# Designing an antibody Fv against a FAS1 domain

The target is the FAS1 domain of fasciclin-like arabinogalactan protein 4 from Arabidopsis thaliana.

Target sequence: INVTAVLSSFPNLSSFSNLLVSSGIAAELSGRNSLTLLAVPNSQFSSASLDLTRRLPPSALADLLRFHVLLQFLSDSDLRRIPPSGSAVTTLYEASGRTFFGSGSVNVTRDPASGSVTIGSPATKNVTVLKLLETKPPNITVLTVDSLI

Starting Fv, with heavy (HC) and light (LC) chains each numbered sequentially: VH: DVQLQESGPSLVKPSQTLSLTCSVTGDSIEYDGWSWIRKFPGNRLEYMGYVSSDDSTRYNPSLKSRISITRDTSKNQYYLDLNSVTTEDTATYYCANHLLSYWGQGTLVTVSA VL: DIVLTQSPATLSVTPGNSVSLSCRASQSVSNILHWYQQKSHESPRLLIKYASTLESGIPSRFSGSGSGTDFTLSINSVETEDFGMYFCQQGLKFPATFGGGTKLEIK

Every structure here, and every verdict on binding, comes from computation rather than measurement.

## CDR3 loops and their neighbors

Problem: LC Leu92, in CDR-L3, grazes target Phe101. What does Leu92Ser do?

Solution: Predicted affinity holds steady. Serine makes no lasting contact, so the leucine probably adds little. The starting design remains the parent.

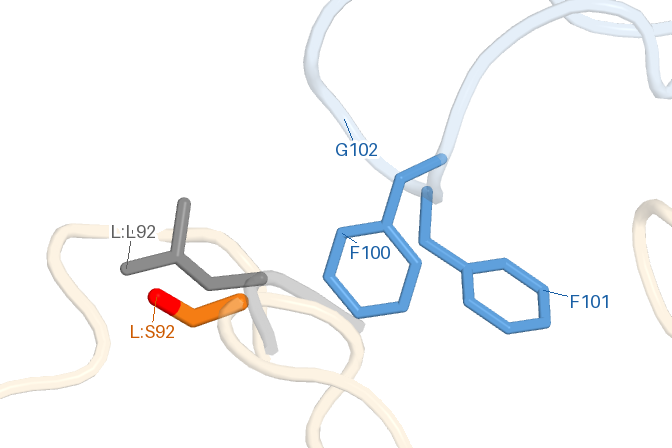
LC Leu92Ser near target Phe101, with the old side chain gray, the new one orange and target residues blue. In every panel, a dashed line is a polar contact in that particular model; the discussion ignores those that don't recur across predictions.

Problem: HC Asp27 brushes target Gly31, HC Leu99 rests against target Thr90, Glu94 and Ala95, and LC Phe94 has no steady partner. What follows from HC Asp27Phe, HC Leu99Ile and LC Phe94Trp?

Solution: Predicted affinity increases, giving a new parent. Phe27 lies against target Arg32, Ile99 keeps leucine's partners, and Trp94 just reaches target Phe101. LC Thr53 also gains a hydrogen bond to the target's Ala88 backbone. Added aromatic contact may help, but the mutations share the credit.

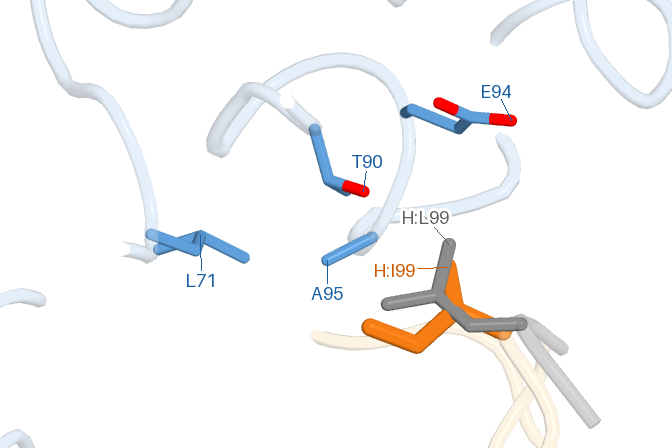
HC Leu99Ile beside target Leu71, Thr90, Glu94 and Ala95.

## Around target residues 94 to 98

Problem: HC Ser52 contacts target Gly97, and LC Ile32 contacts target Gly102. LC Tyr50 lies against target Ala88, Thr90 and Ser105 and hydrogen-bonds to Glu94. How do HC Ser52Asn, LC Ile32Pro and LC Tyr50Ile fare?

Solution: Together they decrease predicted affinity. Asn52 adds a bond to Gly97's backbone, but Pro32 only skims the target and Ile50 retains just Ala88. Losing tyrosine's broad ring and hydroxyl is a plausible, untested cause.

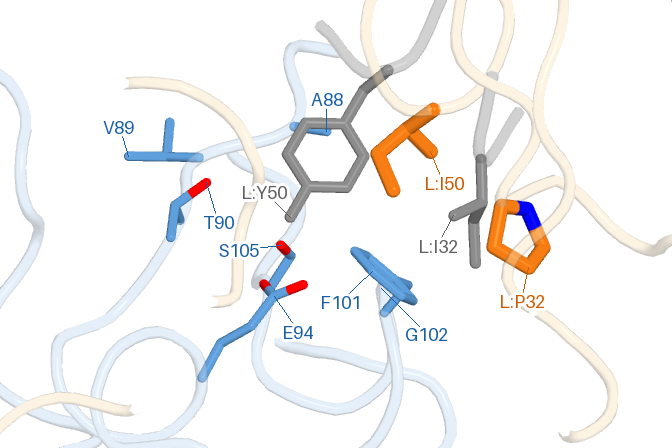
LC Tyr50Ile and Ile32Pro near target Ala88, Thr90, Glu94 and Gly102.

Problem: HC Gly33 bonds backbone to backbone with target Ala95 and Ser96, HC Ser52 touches target Gly97, and LC Asn31 grazes target Ala88. What about HC Gly33Leu, HC Ser52Asp and LC Asn31His?

Solution: Predicted affinity decreases sharply, and the complex cannot be modelled reliably. Leucine may crowd the closely paired backbones, though this round cannot single it out.

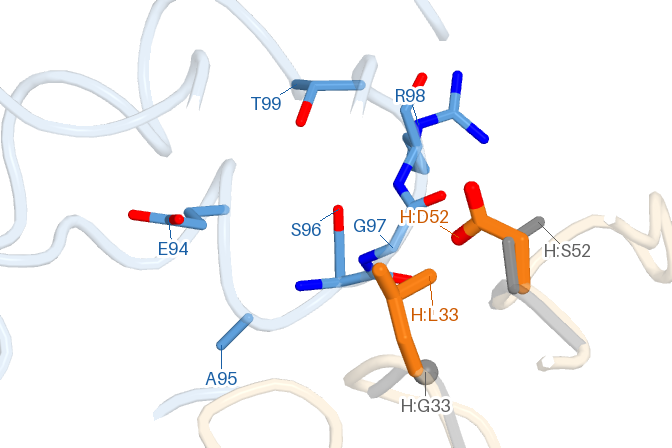
HC Gly33Leu and Ser52Asp laid onto the parent's pose, near target Ala95, Ser96 and Gly97.

Problem: HC Asp54, in CDR-H2, forms a salt bridge with target Arg98. What happens with Asp54Tyr?

Solution: The swap decreases predicted affinity. Tyrosine leans on Arg98 and bonds to its backbone, which apparently cannot make up for the lost charge pairing.

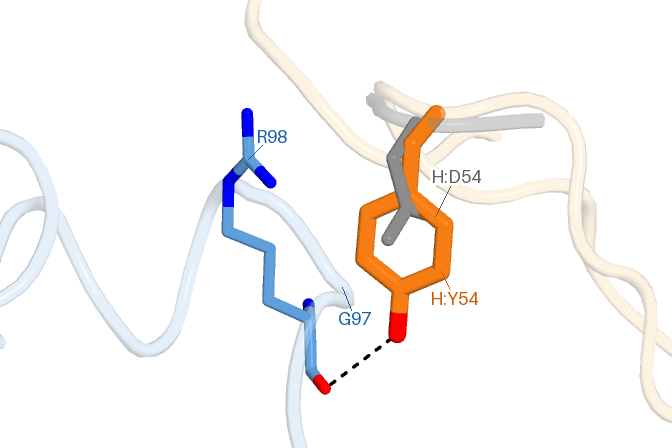
HC Asp54Tyr beside target Gly97 and Arg98.

Problem: HC Ser52 sits against target Gly97. How does Ser52Pro alone compare?

Solution: Predicted affinity is essentially unchanged, so the parent stays. Proline touches both Gly97 and Arg98, while HC Ser53 loses some of its hold on target Ser96 and HC Ile99 leaves target Ala95. Gains and losses may cancel.

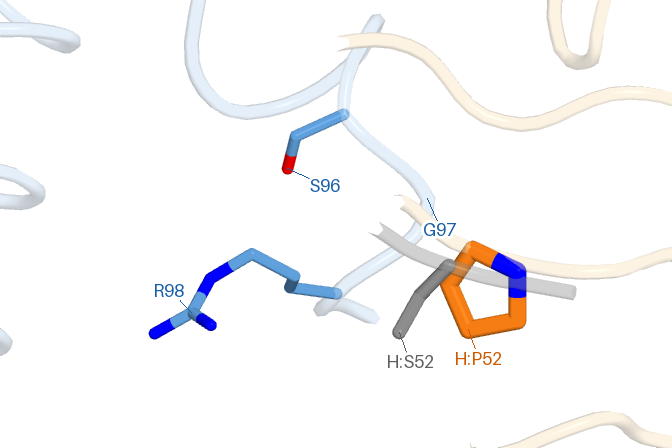
HC Ser52Pro beside target Ser96, Gly97 and Arg98.

Problem: HC Ser53 nestles against target Ser96, bonding to its backbone through both main chain and side chain. What does Ser53Lys bring?

Solution: Predicted affinity decreases. Lysine keeps the main-chain bond but loses the hydroxyl's, and brings a positive charge near target Arg66, where repulsion is likely. LC Tyr50 also loses its bond to target Glu94.

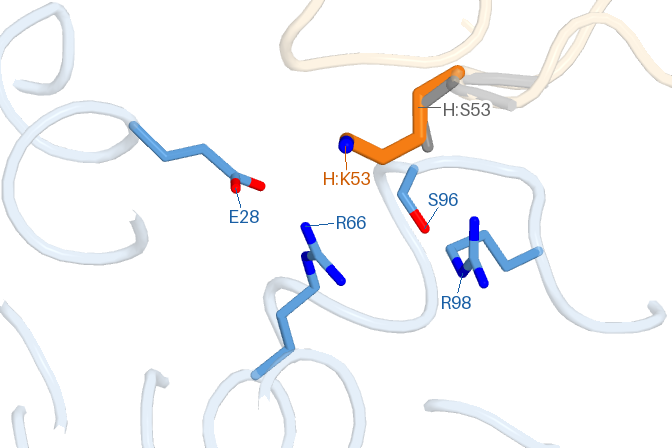
HC Ser53Lys among target Glu28, Arg66, Ser96 and Arg98.

## The strand at target Ala88

Problem: LC Thr53, in CDR-L2, hydrogen-bonds to the backbone of target Ala88. What is the effect of Thr53Leu?

Solution: A decrease in predicted affinity follows. Leucine merely brushes target Gln72, Ala88 and Val89. With no hydroxyl, it probably leaves that backbone without its polar partner.

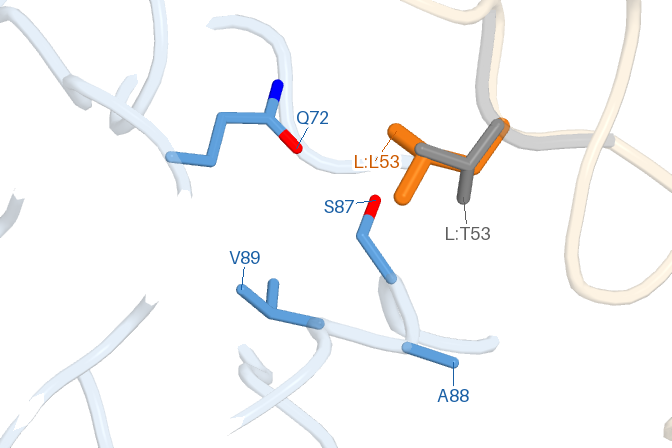
LC Thr53Leu near target Gln72, Ser87, Ala88 and Val89.

## CDR-H1 and its surroundings

Problem: HC Tyr31 rests on target Glu28, while HC Tyr50 and Ser52 meet target Gly97. Where do HC Tyr31Leu, Tyr50Gly and Ser52Thr lead?

Solution: Predicted affinity decreases steeply, and no trustworthy pose emerges. Removing the aromatic rings may strip support from the interface, but the individual effects are unknown.

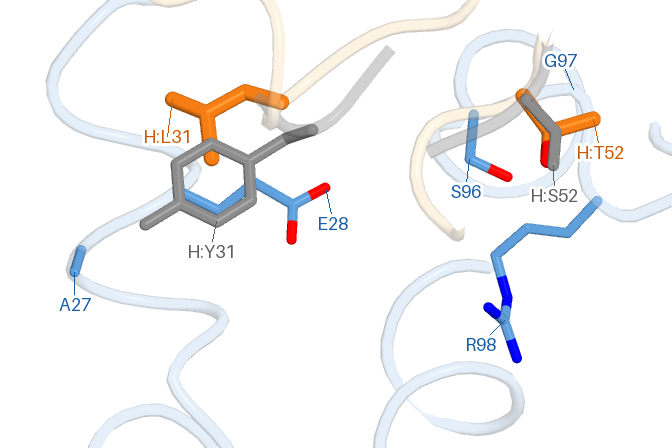
HC Ser52Thr and Tyr31Leu laid onto the parent's pose, near target Glu28 and Gly97.

Problem: HC Asp32 forms a salt bridge with target Arg32 and touches Ala95. HC Ser53 bonds to target Ser96, and HC His98 contacts target Gly97 and Phe101. What comes of HC Asp32His, Ser53Asn and His98Arg?

Solution: The decrease in predicted affinity is large, and the binder's placement becomes uncertain. Removing an acid and adding arginine may suit this arginine-bearing surface poorly, though no mutation is isolated.

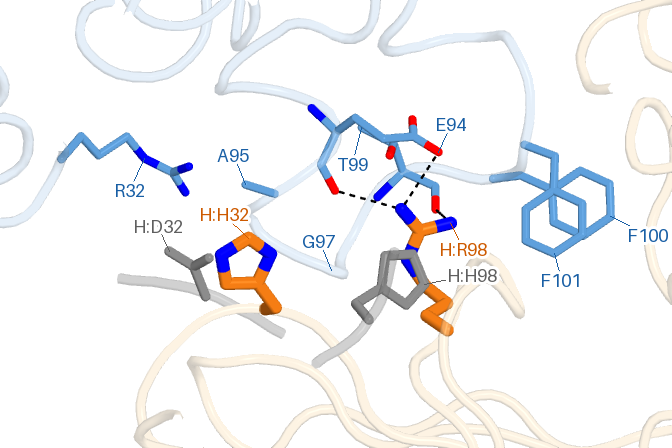
HC His98Arg and Asp32His near target Arg32, Ala95, Gly97 and Phe101.

Problem: HC Gly33 pairs with the backbone of target Ala95 and Ser96. What does Gly33Phe do by itself?

Solution: It greatly decreases predicted affinity, leaving no dependable model of the complex. As with the earlier leucine, a bulky side chain probably keeps the backbones apart.

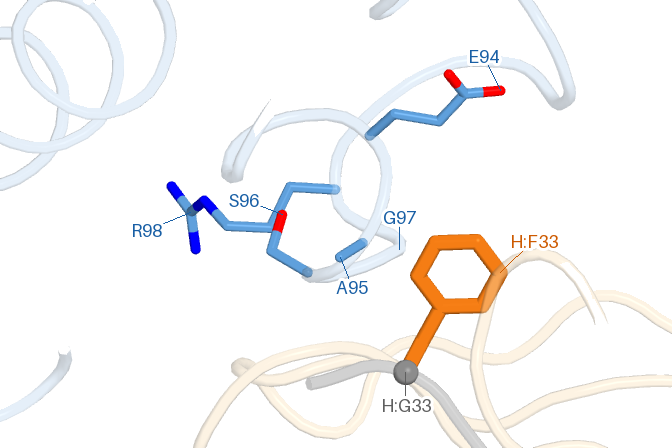
HC Gly33Phe laid onto the parent's pose, beside target Glu94 through Arg98.

Problem: HC Tyr31 contacts target Glu28, HC His98 contacts target Gly97 and Phe101, and framework residue LC Lys49 skims target Gln72 and Thr90. How do HC Tyr31His, HC His98Ile and LC Lys49Arg perform?

Solution: Predicted affinity increases, and this becomes the parent. His31 stays on Glu28, Ile98 settles against target Ala95 and Gly97, and Arg49 gains a hydrogen bond to Thr90 and a salt bridge with target Glu94. CDR-H2's contacts shift, with HC Asp54 losing its salt bridge in this model. Arginine's reach and isoleucine's nonpolar fit could both contribute.

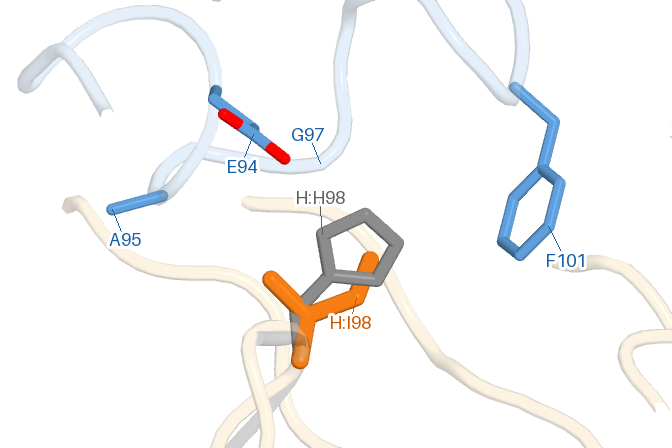
HC His98Ile among target Glu94, Ala95, Gly97 and Phe101.

## The light-chain rim

Problem: LC Ile32, in CDR-L1, lies against target Gly102. What does Ile32Asn change?

Solution: It increases predicted affinity and is carried forward. Asparagine only grazes Gly102, so the contacts do not explain the gain.

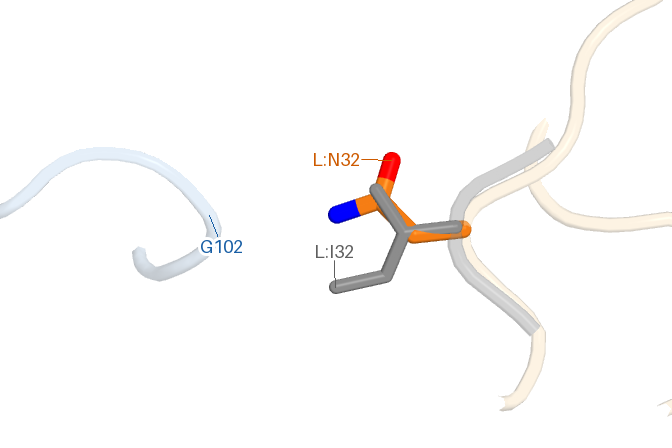
LC Ile32Asn beside target Gly102.

Problem: LC Glu55, in CDR-L2, has no steady target contact. Does Glu55Gln matter?

Solution: Predicted affinity stays about level, and the parent is retained. Glutamine brushes target Gln72. The salt bridge from LC Arg49 to target Glu94, absent in the parent's model, reappears without evident benefit.

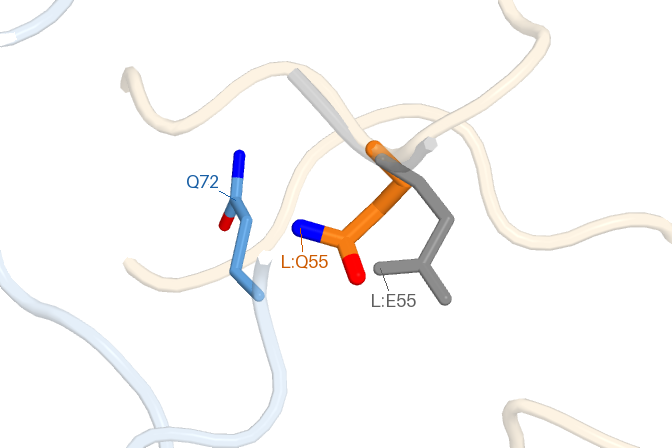
LC Glu55Gln near target Gln72.

## What the target wants

The best design carries HC Asp27Phe, Tyr31His, His98Ile and Leu99Ile, plus LC Ile32Asn, Lys49Arg and Phe94Trp. Its predicted affinity is far above the start's, and its interface is confidently modelled.

Final sequence: VH: DVQLQESGPSLVKPSQTLSLTCSVTGFSIEHDGWSWIRKFPGNRLEYMGYVSSDDSTRYNPSLKSRISITRDTSKNQYYLDLNSVTTEDTATYYCANIILSYWGQGTLVTVSA VL: DIVLTQSPATLSVTPGNSVSLSCRASQSVSNNLHWYQQKSHESPRLLIRYASTLESGIPSRFSGSGSGTDFTLSINSVETEDFGMYFCQQGLKWPATFGGGTKLEIK

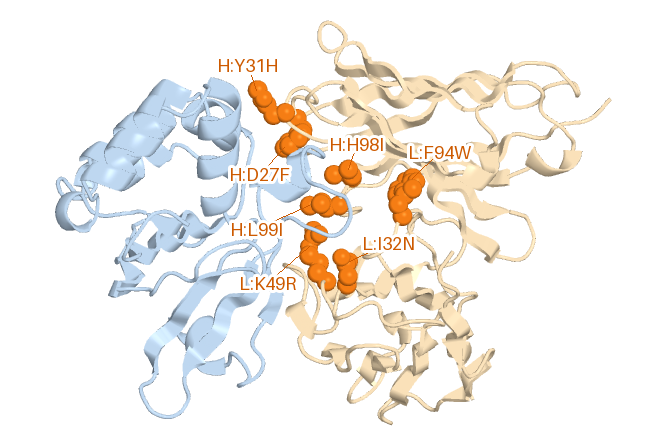
The final complex, with the target pale blue, the binder pale orange and mutated side chains as orange spheres.

The predictions favor a close backbone fit against target Ala95 and Ser96, with glycine at HC 33 and a small hydroxyl side chain at HC 53. They favor aspartate at HC 54 and, less certainly, HC 32. In the final model these form salt bridges with target Arg98 and Arg32, respectively.

On the LC, they favor Thr53's hydroxyl for the target's Ala88 backbone and asparagine over isoleucine at 32. Support for LC Tyr50 at target Glu94, LC Arg49 at Thr90, HC Ile98 and Ile99 around Ala95, and aromatic rings at HC 27, 31 and 50 and LC 94 comes only from combined mutations. HC 52, LC 55 and LC 92 each tolerate the single substitution tried.

The predictions argue against bulk at HC 33, positive charge near target Arg66, and trading the polar bonds at HC 54 or LC 53 for larger, greasier side chains.